The target was an iron-sulfur cluster assembly protein from Desmospora, possibly one domain of it.
Target sequence: MEVIIEPNTHQRLMECRPTTDAALRLAALHEGCGCGATLLYEMNWDLPQPDDLRQEVGSITVVVDRESALYFDSTLQVEHLPDANGFSLKSANQIYLSNTAL
Binder sequence, the first reference: MLRELIRAAKKVPEFDYVREHLEEALNAEGKEKEVIYHKLRRFFYNHAGGGAEETERKAREYEREGEYDKAEAVRIMASLQREIDRFLQ

Structure prediction before any mutation:
């Protein structure tokens, strides 16, 4: 899995990062009581965990737990949305988050 | 069934992602199938505008444009969406 962050987005992420040790967590989480019901995607700052998949993108560490990684496409892009004051998470074929605050 | 689904997906370019995953999805079981089906359900939501009813509305739009081969292909994709929804229920 590869995460792409363009320079302008990278700079904005650095400005939003709560501490220098925070990583950008991408997650896919099951919601609801039924098996396989709803899958929710999240992007937020978190501390790295030992079993995380990690990628260093410039000064940003991106982490994904191994279960969540199953639900993402192989190449992801994080973009800053200046007009919406948030970030998107996408692949070529999927929109995981159209606008989320960090 | 696999050949028909692949042929249908080829007729409508927006379903190329479905075509790429069809062999894996239909030959998979358990967790592997669940994962692939979640990816396909999200793809249909993003690109077909929703569930099977929305996909069938698109098929009717193709019929009104005289694109009958595409309309049939889109209806076959709506049937796949219903199977995915039943599996993930």
């Amino acid at each position: 899995m590869e995460v792409i962050i363009e320079p302008n987005t990278h700079q904005r992420l650095m400005e939003c990062r709560p501490t220098t040790d925070a990583a950008l967590r991408l997650a896919a989480l099951h919601e609801g009581c039924g098996c396989g019901a709803t899958l929710l995607y999240e992007m937020n700052w978190d501390l790295p965990q030992p079993d995380d998949l990690r990628q260093e993108v410039g000064s940003i560490t991106v982490v994904v737990d191994r279960e969540s990684a199953l639900y993402f496409d192989s190449t992801l892009q994080v973009e800053h949305l200046p007009d919406a004051n948030g970030f998107s998470l996408k692949s070529a074929n999927q929109i995981y988050l159209s606008n989320t605050a960090l | 069934m696999l050949r028909e689904l692949i042929r249908a997906a080829k007729k409508v370019p927006e379903f190329d992602y479905v075509r790429e995953h069809l062999e894996e999805a239909l030959n998979a079981e358990g967790k592997e199938k669940e994962v692939i089906y979640h990816k396909l359900r999200r793809f249909f939501y993003n690109h077909a505008g929703g569930g099977a009813e929305e996909t069938e509305r698109k098929a009717r739009e193709y019929e009104r444009e005289g694109e009958y081969d595409k309309a049939e292909a889109v209806r076959i994709m709506a049937s796949l969406q219903r199977e995915i929804d039943r599996f993930l229920q």
Every structure and every outcome below was computed, not measured, so the effects on binding are predictions.

The first candidate carried two neighboring swaps on the binder's helix 3, arginine 42 to asparagine and phenylalanine 43 to tryptophan. It came out ahead in the prediction and became the reference. Arg42 had packed against the target's Tyr41, Gln94 and Tyr96 and bonded to the backbone of Ile95 and Tyr96; Asn42 kept only Gln94, by packing and a hydrogen bond. Residue 43 still packed on the target's Asn93, and its backbone still bonded to Gln94. The larger aromatic ring of tryptophan may have helped, but the pair was not separated.

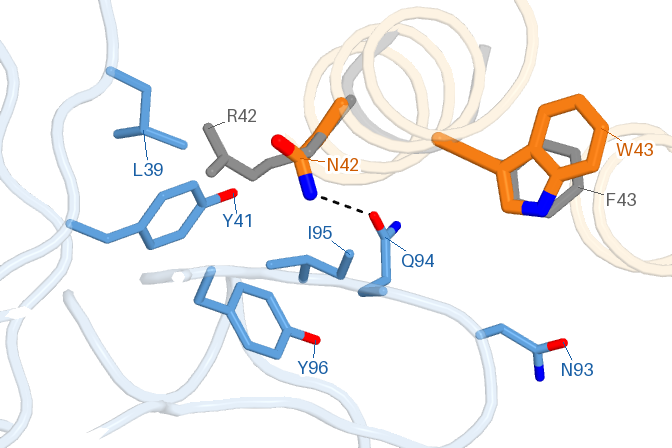
Arginine 42 to asparagine and phenylalanine 43 to tryptophan, old side chains gray and new ones orange, with the target's Leu39, Tyr41, Asn93, Gln94, Ile95 and Tyr96 in blue. Each close-up shows one of several predicted models, with close polar atoms joined by dashes; the description keeps to bonds found in a majority of the models.

Next came lysine 31 to phenylalanine, asparagine 42 to aspartate and glutamine 89 to aspartate. Together they were predicted to be severely harmful, and the reference stayed. Lys31, on helix 3, had formed a salt bridge with the target's Glu67 and a hydrogen bond to Tyr71; Gln89, in a loop, had only grazed Cys35 and Gly36. The model could no longer place this binder with confidence. Phenylalanine has no charge to offer Glu67, a likely part of the loss, though three swaps were in play.

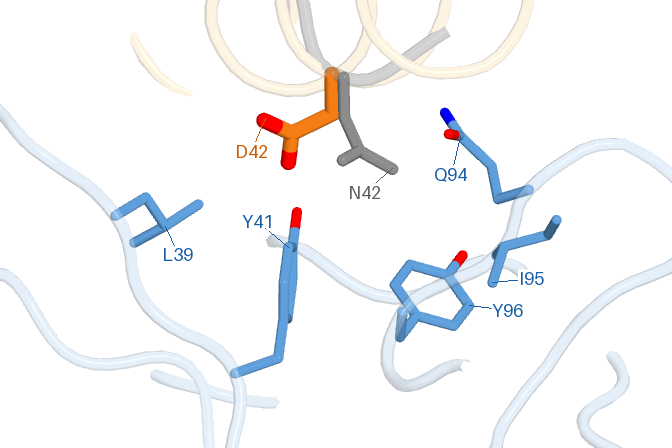
Asparagine 42 to aspartate, laid onto the earlier design's pose, near the target's Leu39, Tyr41, Gln94, Ile95 and Tyr96.

A single swap followed on helix 4, glutamate 56 to aspartate. It was predicted to be harmless, ranking about level with the reference, which was kept. Neither side chain had a lasting contact with the target. The swap kept the negative charge and shortened the side chain slightly, so little change was to be expected.

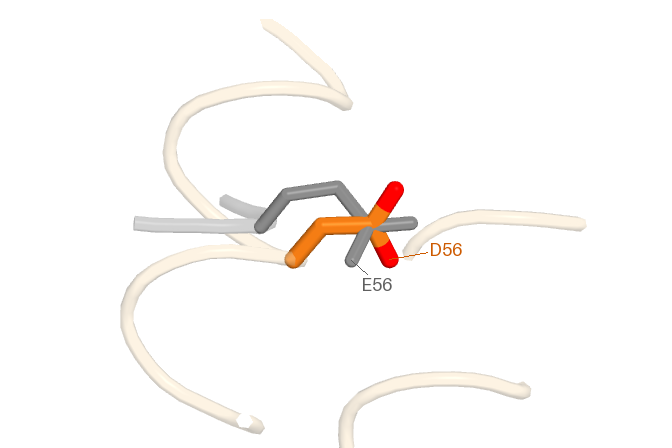
Glutamate 56 to aspartate, with no target residue close enough to be drawn.

Three swaps away from the interface were then combined: lysine 10 to glutamate on helix 1, glutamate 24 to lysine on helix 2 and isoleucine 76 to leucine on helix 5. The candidate ranked higher and became the reference. None of the three positions touched the target steadily before or after, so the contacts do not explain the predicted gain, and it belongs to the set as a whole.

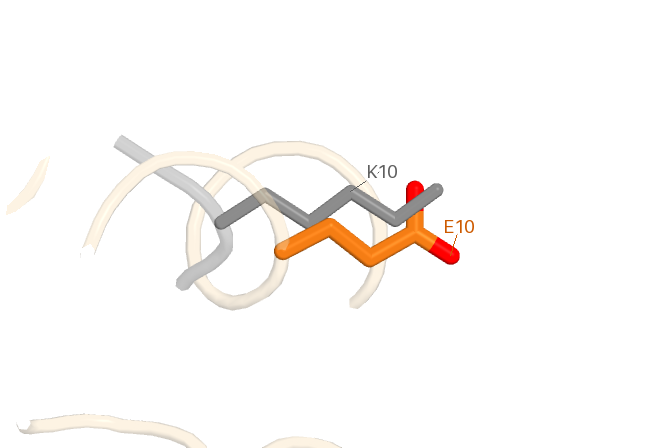
Lysine 10 to glutamate, with no target residue close enough to be drawn.

Asparagine 42 to valine was paired with asparagine 46 to histidine, both on helix 3. The pair was predicted to diminish binding sharply, and the reference stayed. Asn42 had by now packed on the target's Tyr41 and Gln94, with hydrogen bonds to Gln94 and the backbone of Ile95. Asn46 packed on Ile95 and bonded to its backbone too. With both replaced, no trustworthy placement remained. Valine's side chain cannot form hydrogen bonds, which probably contributed.

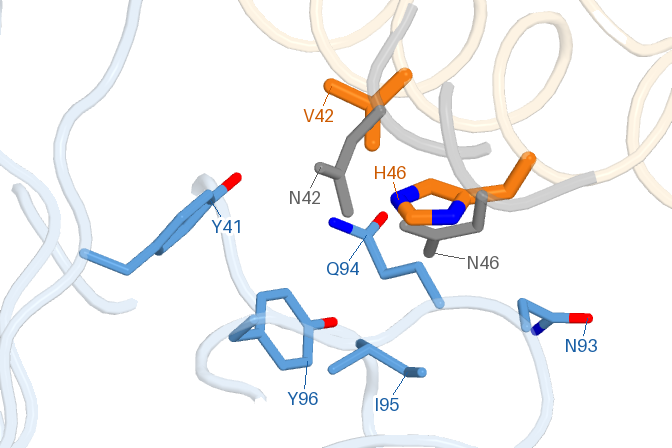
Asparagine 42 to valine and asparagine 46 to histidine, near the target's Tyr41, Asn93, Gln94, Ile95 and Tyr96.

Glutamate 34 to tyrosine, on helix 3, was tried with glutamine 89 to lysine in the loop. This candidate came out behind in the prediction and was dropped. Tyr34 kept the hydrogen bond to the target's His30 and added contacts with Gly36 and Tyr71, while Lys89 only brushed Ala37. Yet the binder's Lys31 lost its hydrogen bond to Tyr71. The bulkier tyrosine may have disturbed that neighbor, so added contacts did not amount to a better rank.

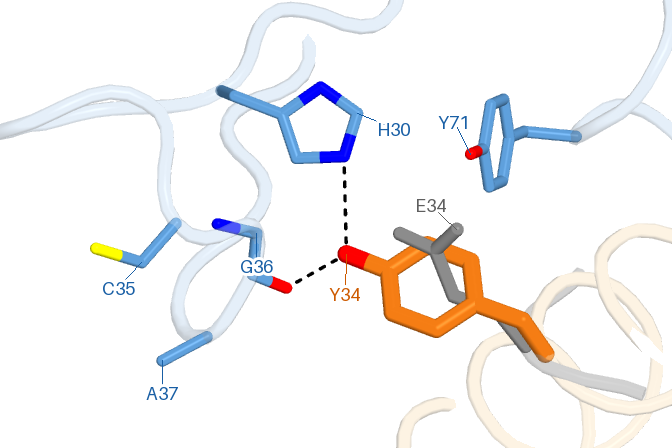
Glutamate 34 to tyrosine, near the target's His30, Cys35, Gly36, Ala37 and Tyr71.

Position 31 was changed again, lysine 31 to leucine, alongside glutamine 89 to valine. The two were predicted to be harmful, and the reference held. Leu31 gave up the salt bridge to the target's Glu67 and the hydrogen bond to Tyr71 for light touches on Leu70 and Tyr71. Val89 made only a glancing contact with Gly36, and the binder's Glu34 lost its bond to His30. The missing positive charge opposite Glu67 is the likeliest reason.

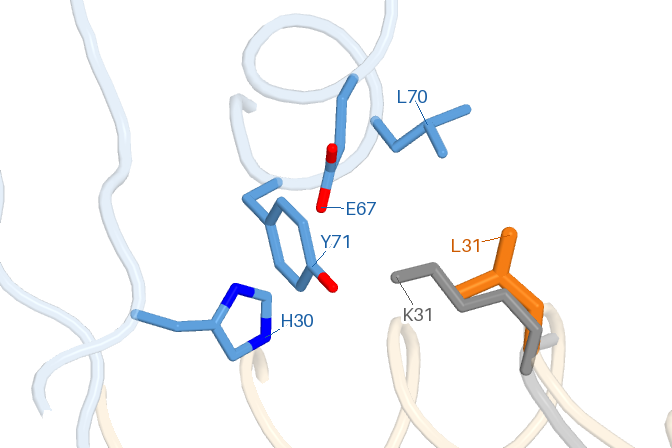
Lysine 31 to leucine, near the target's His30, Glu67, Leu70 and Tyr71.

Histidine 47 to asparagine, near the end of helix 3, was made alone. It ranked lower, so the reference did not change. His47 had made slight contact with the target's Asn93; Asn47 formed a hydrogen bond to that residue's backbone. At the same time, the binder's Asn42 lost its hydrogen bond to the backbone of Ile95. That loss perhaps outweighed the new bond.

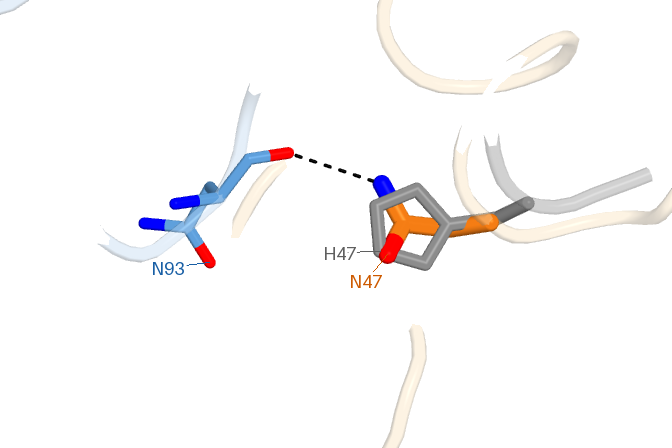
Histidine 47 to asparagine, near the target's Asn93.

Three swaps were joined here: histidine 38 to phenylalanine and asparagine 46 to glutamine on helix 3, and leucine 88 to tryptophan on helix 5. The candidate was predicted to be badly harmful and was set aside. His38 had packed on the target's Leu39 and Tyr71, Asn46 had held Ile95, and Leu88 had lightly met Ala37. The binder's position became uncertain. Each new side chain was larger than the old, so crowding is a plausible cause, but no single swap can be blamed.

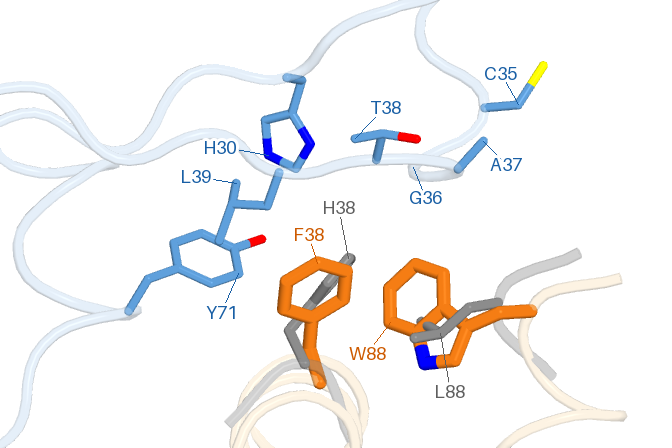
Histidine 38 to phenylalanine and leucine 88 to tryptophan, near the target's His30, Cys35, Gly36, Ala37, Thr38, Leu39 and Tyr71.

Tyrosine 45 to histidine and alanine 48 to phenylalanine, on helix 3, were combined with serine 79 to aspartate on helix 5. The set was predicted to boost binding and became the reference. None of these residues had steady contact with the target, before or after. The interface offers no explanation, and the three effects remain unseparated.

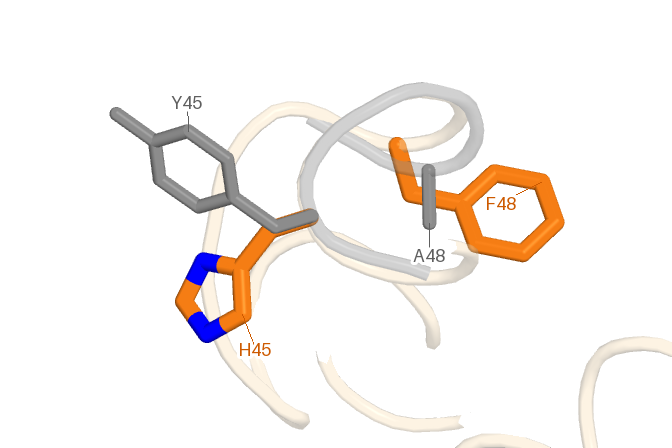
Tyrosine 45 to histidine and alanine 48 to phenylalanine, with no target residue close enough to be drawn.

Lysine 39 to aspartate, on helix 3, was tested by itself. It was predicted to diminish binding greatly, and the reference stayed. Lys39 had packed on the target's Tyr71, and its backbone had bonded to Gln94. With Asp39 the predicted complex lost its confident arrangement. The swap replaced a long, positive side chain with a short, negative one, and either change could have cost the packing.

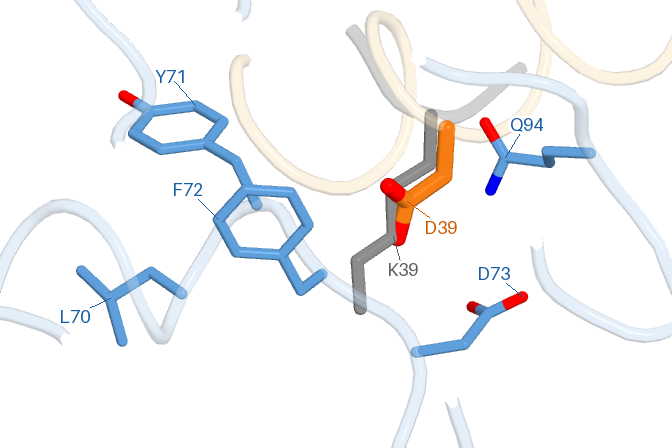
Lysine 39 to aspartate, near the target's Leu70, Tyr71, Phe72, Asp73 and Gln94.

Histidine 47 to asparagine returned, again alone, but now alongside His45, Phe48 and Asp79. This time it came out ahead in the prediction and was carried forward as the reference. His47 had only skimmed the target's Asn93, and Asn47 made no steady contact at all. The contacts do not account for the gain; the same swap had ranked lower in the earlier background, so its effect seems to depend on the residues around it.

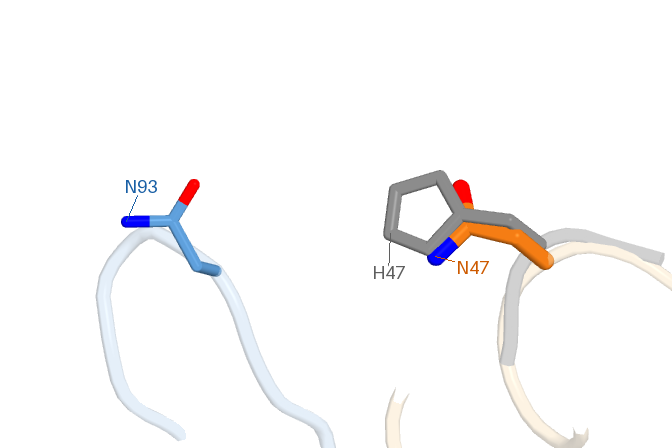
Histidine 47 to asparagine, near the target's Asn93.

Tyrosine 17 to phenylalanine, on helix 2, was joined with asparagine 42 to aspartate. The pair ranked far lower, and the reference was retained. Tyr17 had packed on the target's Asp73, Asn93 and Gln94 and made hydrogen bonds to Asp73 and Gln94. Asn42 had held Tyr41, Gln94 and the backbone of Ile95. No reliable pose survived. Phenylalanine lacks tyrosine's hydroxyl and so cannot replace its side-chain hydrogen bonds, though Asp42 may share the blame.

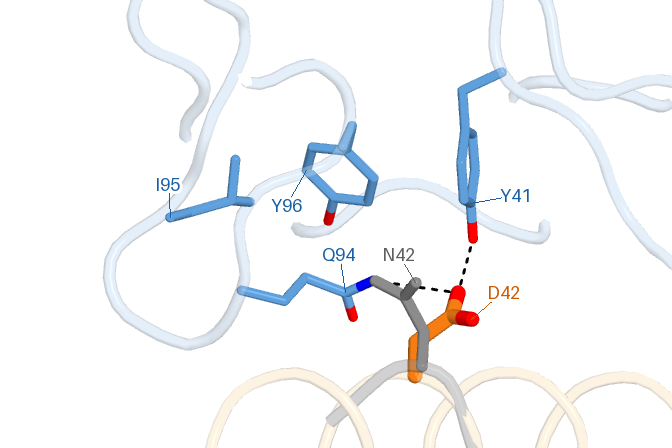
Asparagine 42 to aspartate, near the target's Tyr41, Gln94, Ile95 and Tyr96.

Valine 35 to glutamate and histidine 38 to serine fell one turn apart on helix 3. They were predicted to be strongly harmful together, leaving the reference in place. Val35 had packed on the target's Leu70 and Tyr71, and His38 on Leu39 and Tyr71. The model lost its confident docking. A charged glutamate is a poor match for greasy Leu70, which probably hurt, while serine offers less surface than histidine.

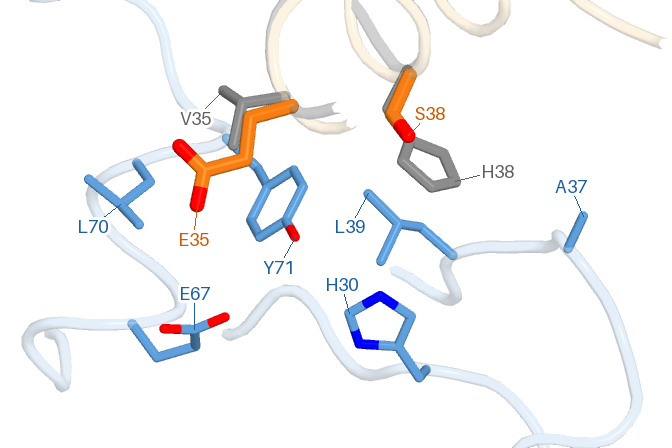
Valine 35 to glutamate and histidine 38 to serine, laid onto the earlier design's pose, near the target's His30, Ala37, Leu39, Glu67, Leu70 and Tyr71.

Glutamate 34 to asparagine and arginine 41 to phenylalanine, both on helix 3, came next. The candidate fell far behind in the prediction and was not kept. Asn34 lost the hydrogen bond to the target's His30 and only grazed Tyr71. Phe41 packed on Ala37 but gave up the bond to its backbone. Elsewhere Tyr17 stopped packing on Gln94, Lys31 lost its bond to Tyr71, and Lys39's backbone lost Gln94. Asparagine's shorter, uncharged side chain may explain the loss at His30.

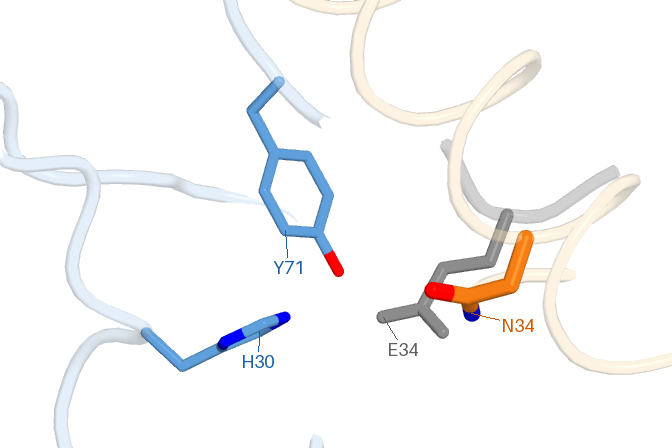
Glutamate 34 to asparagine, near the target's His30 and Tyr71.

Tyrosine 17 to methionine was combined with arginine 41 to asparagine and asparagine 46 to glutamate. Predicted binding dropped steeply, and the reference stood. The swaps hit Tyr17's contacts with the target's Asp73, Asn93 and Gln94, Arg41's bond to the backbone of Ala37, and Asn46's hold on Gln94 and Ile95. The complex could not be placed with confidence. Methionine has no hydroxyl to keep Tyr17's hydrogen bonds, a probable part of the damage.

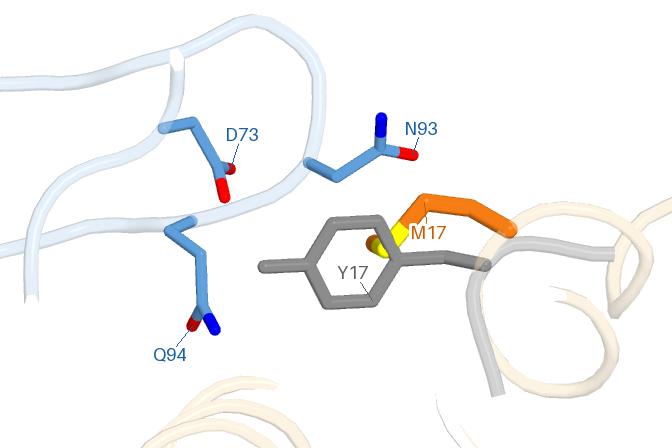
Tyrosine 17 to methionine, laid onto the earlier design's pose, near the target's Asp73, Asn93 and Gln94.

Lysine 31 to arginine, valine 35 to asparagine and lysine 39 to methionine changed three contact residues of helix 3 at once. The trio was predicted to be gravely harmful, and the reference remained. Lys31 had paired with the target's Glu67, Val35 had packed on Leu70 and Tyr71, and Lys39 had packed on Tyr71 and bonded to the backbone of Leu70. The predicted pose fell apart. Arg31 kept the positive charge, so the trouble may lie more with polar Asn35 or uncharged Met39, but this candidate cannot tell.

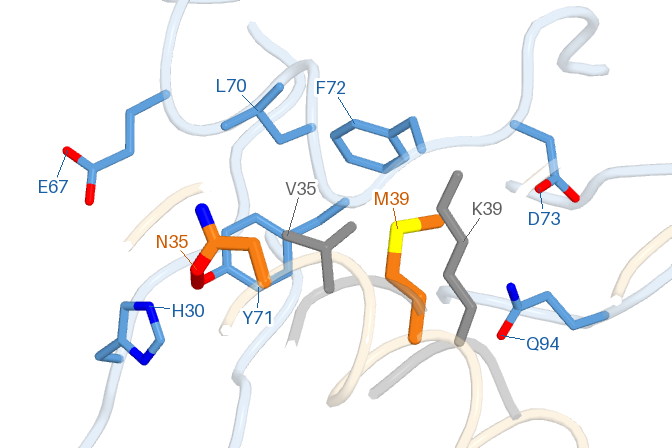
Lysine 39 to methionine and valine 35 to asparagine, near the target's His30, Glu67, Leu70, Tyr71, Phe72, Asp73 and Gln94.

Lysine 33 to leucine, tryptophan 43 to tyrosine and histidine 45 to tyrosine were grouped on helix 3. The group ranked much lower, and the reference was unchanged. Tyr43 still packed on the target's Asn93, with its backbone still bonded to Gln94; positions 33 and 45 had no steady contact either way. The binder's Asn46 lost its hydrogen bond to Gln94. Tyrosine's smaller ring may have filled the space less well, but the listed contacts explain only part of so large a drop.

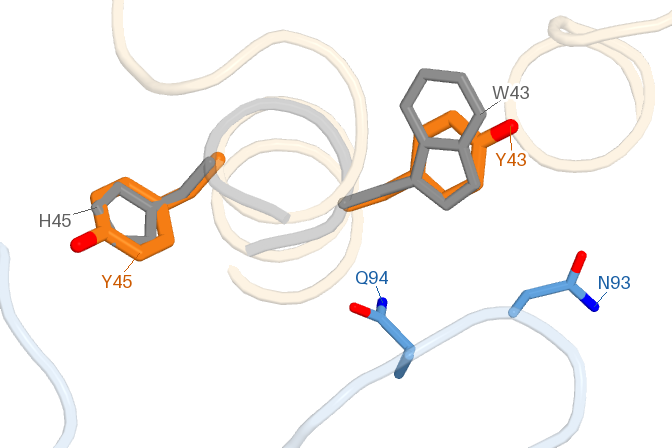
Tryptophan 43 to tyrosine and histidine 45 to tyrosine, near the target's Asn93 and Gln94.

The best design overall was therefore the reference set by the second histidine 47 to asparagine swap, predicted to bind far better than the starting binder.
Best design: MLRELIRAAEKVPEFDYVREHLEKALNAEGKEKEVIYHKLRNWFHNNFGGGAEETERKAREYEREGEYDKAEAVRLMADLQREIDRFLQ

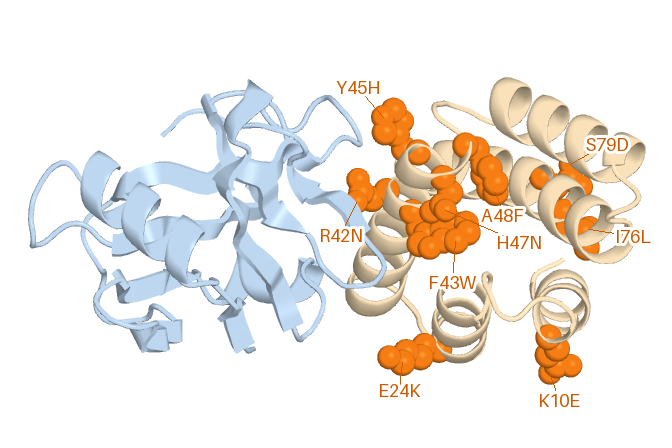
The whole final complex, target pale blue and binder pale orange, with the side chains that differ from the start shown as orange spheres.

The predictions favor a binder that lays helix 3 across this target, with Tyr17 of helix 2 in support. Lysine suits position 39, the clearest case, since aspartate failed there alone. A positive lysine at 31 suits the target's Glu67; leucine and phenylalanine ranked lower, and arginine failed only in mixed company. Position 35 seems to want a small greasy side chain against Leu70 and Tyr71, and 38 a histidine, neither much larger nor smaller. Glutamate at 34 serves His30, and arginine at 41 reaches the backbone of Ala37.

Near Gln94 and Ile95, neutral, polar asparagine is favored at 42 and 46, and tryptophan at 43 beside Asn93. Tyr17 appears to need both its ring and its hydroxyl. Most of these lessons rest on combined swaps and stay tentative. What to avoid is negative charge at 35, 39, 42 or 46, and extra bulk at 38 or 46. Swaps away from the interface also raised the predicted rank, for reasons the contacts do not show, and position 47 warns that one swap can rank differently once its surroundings change.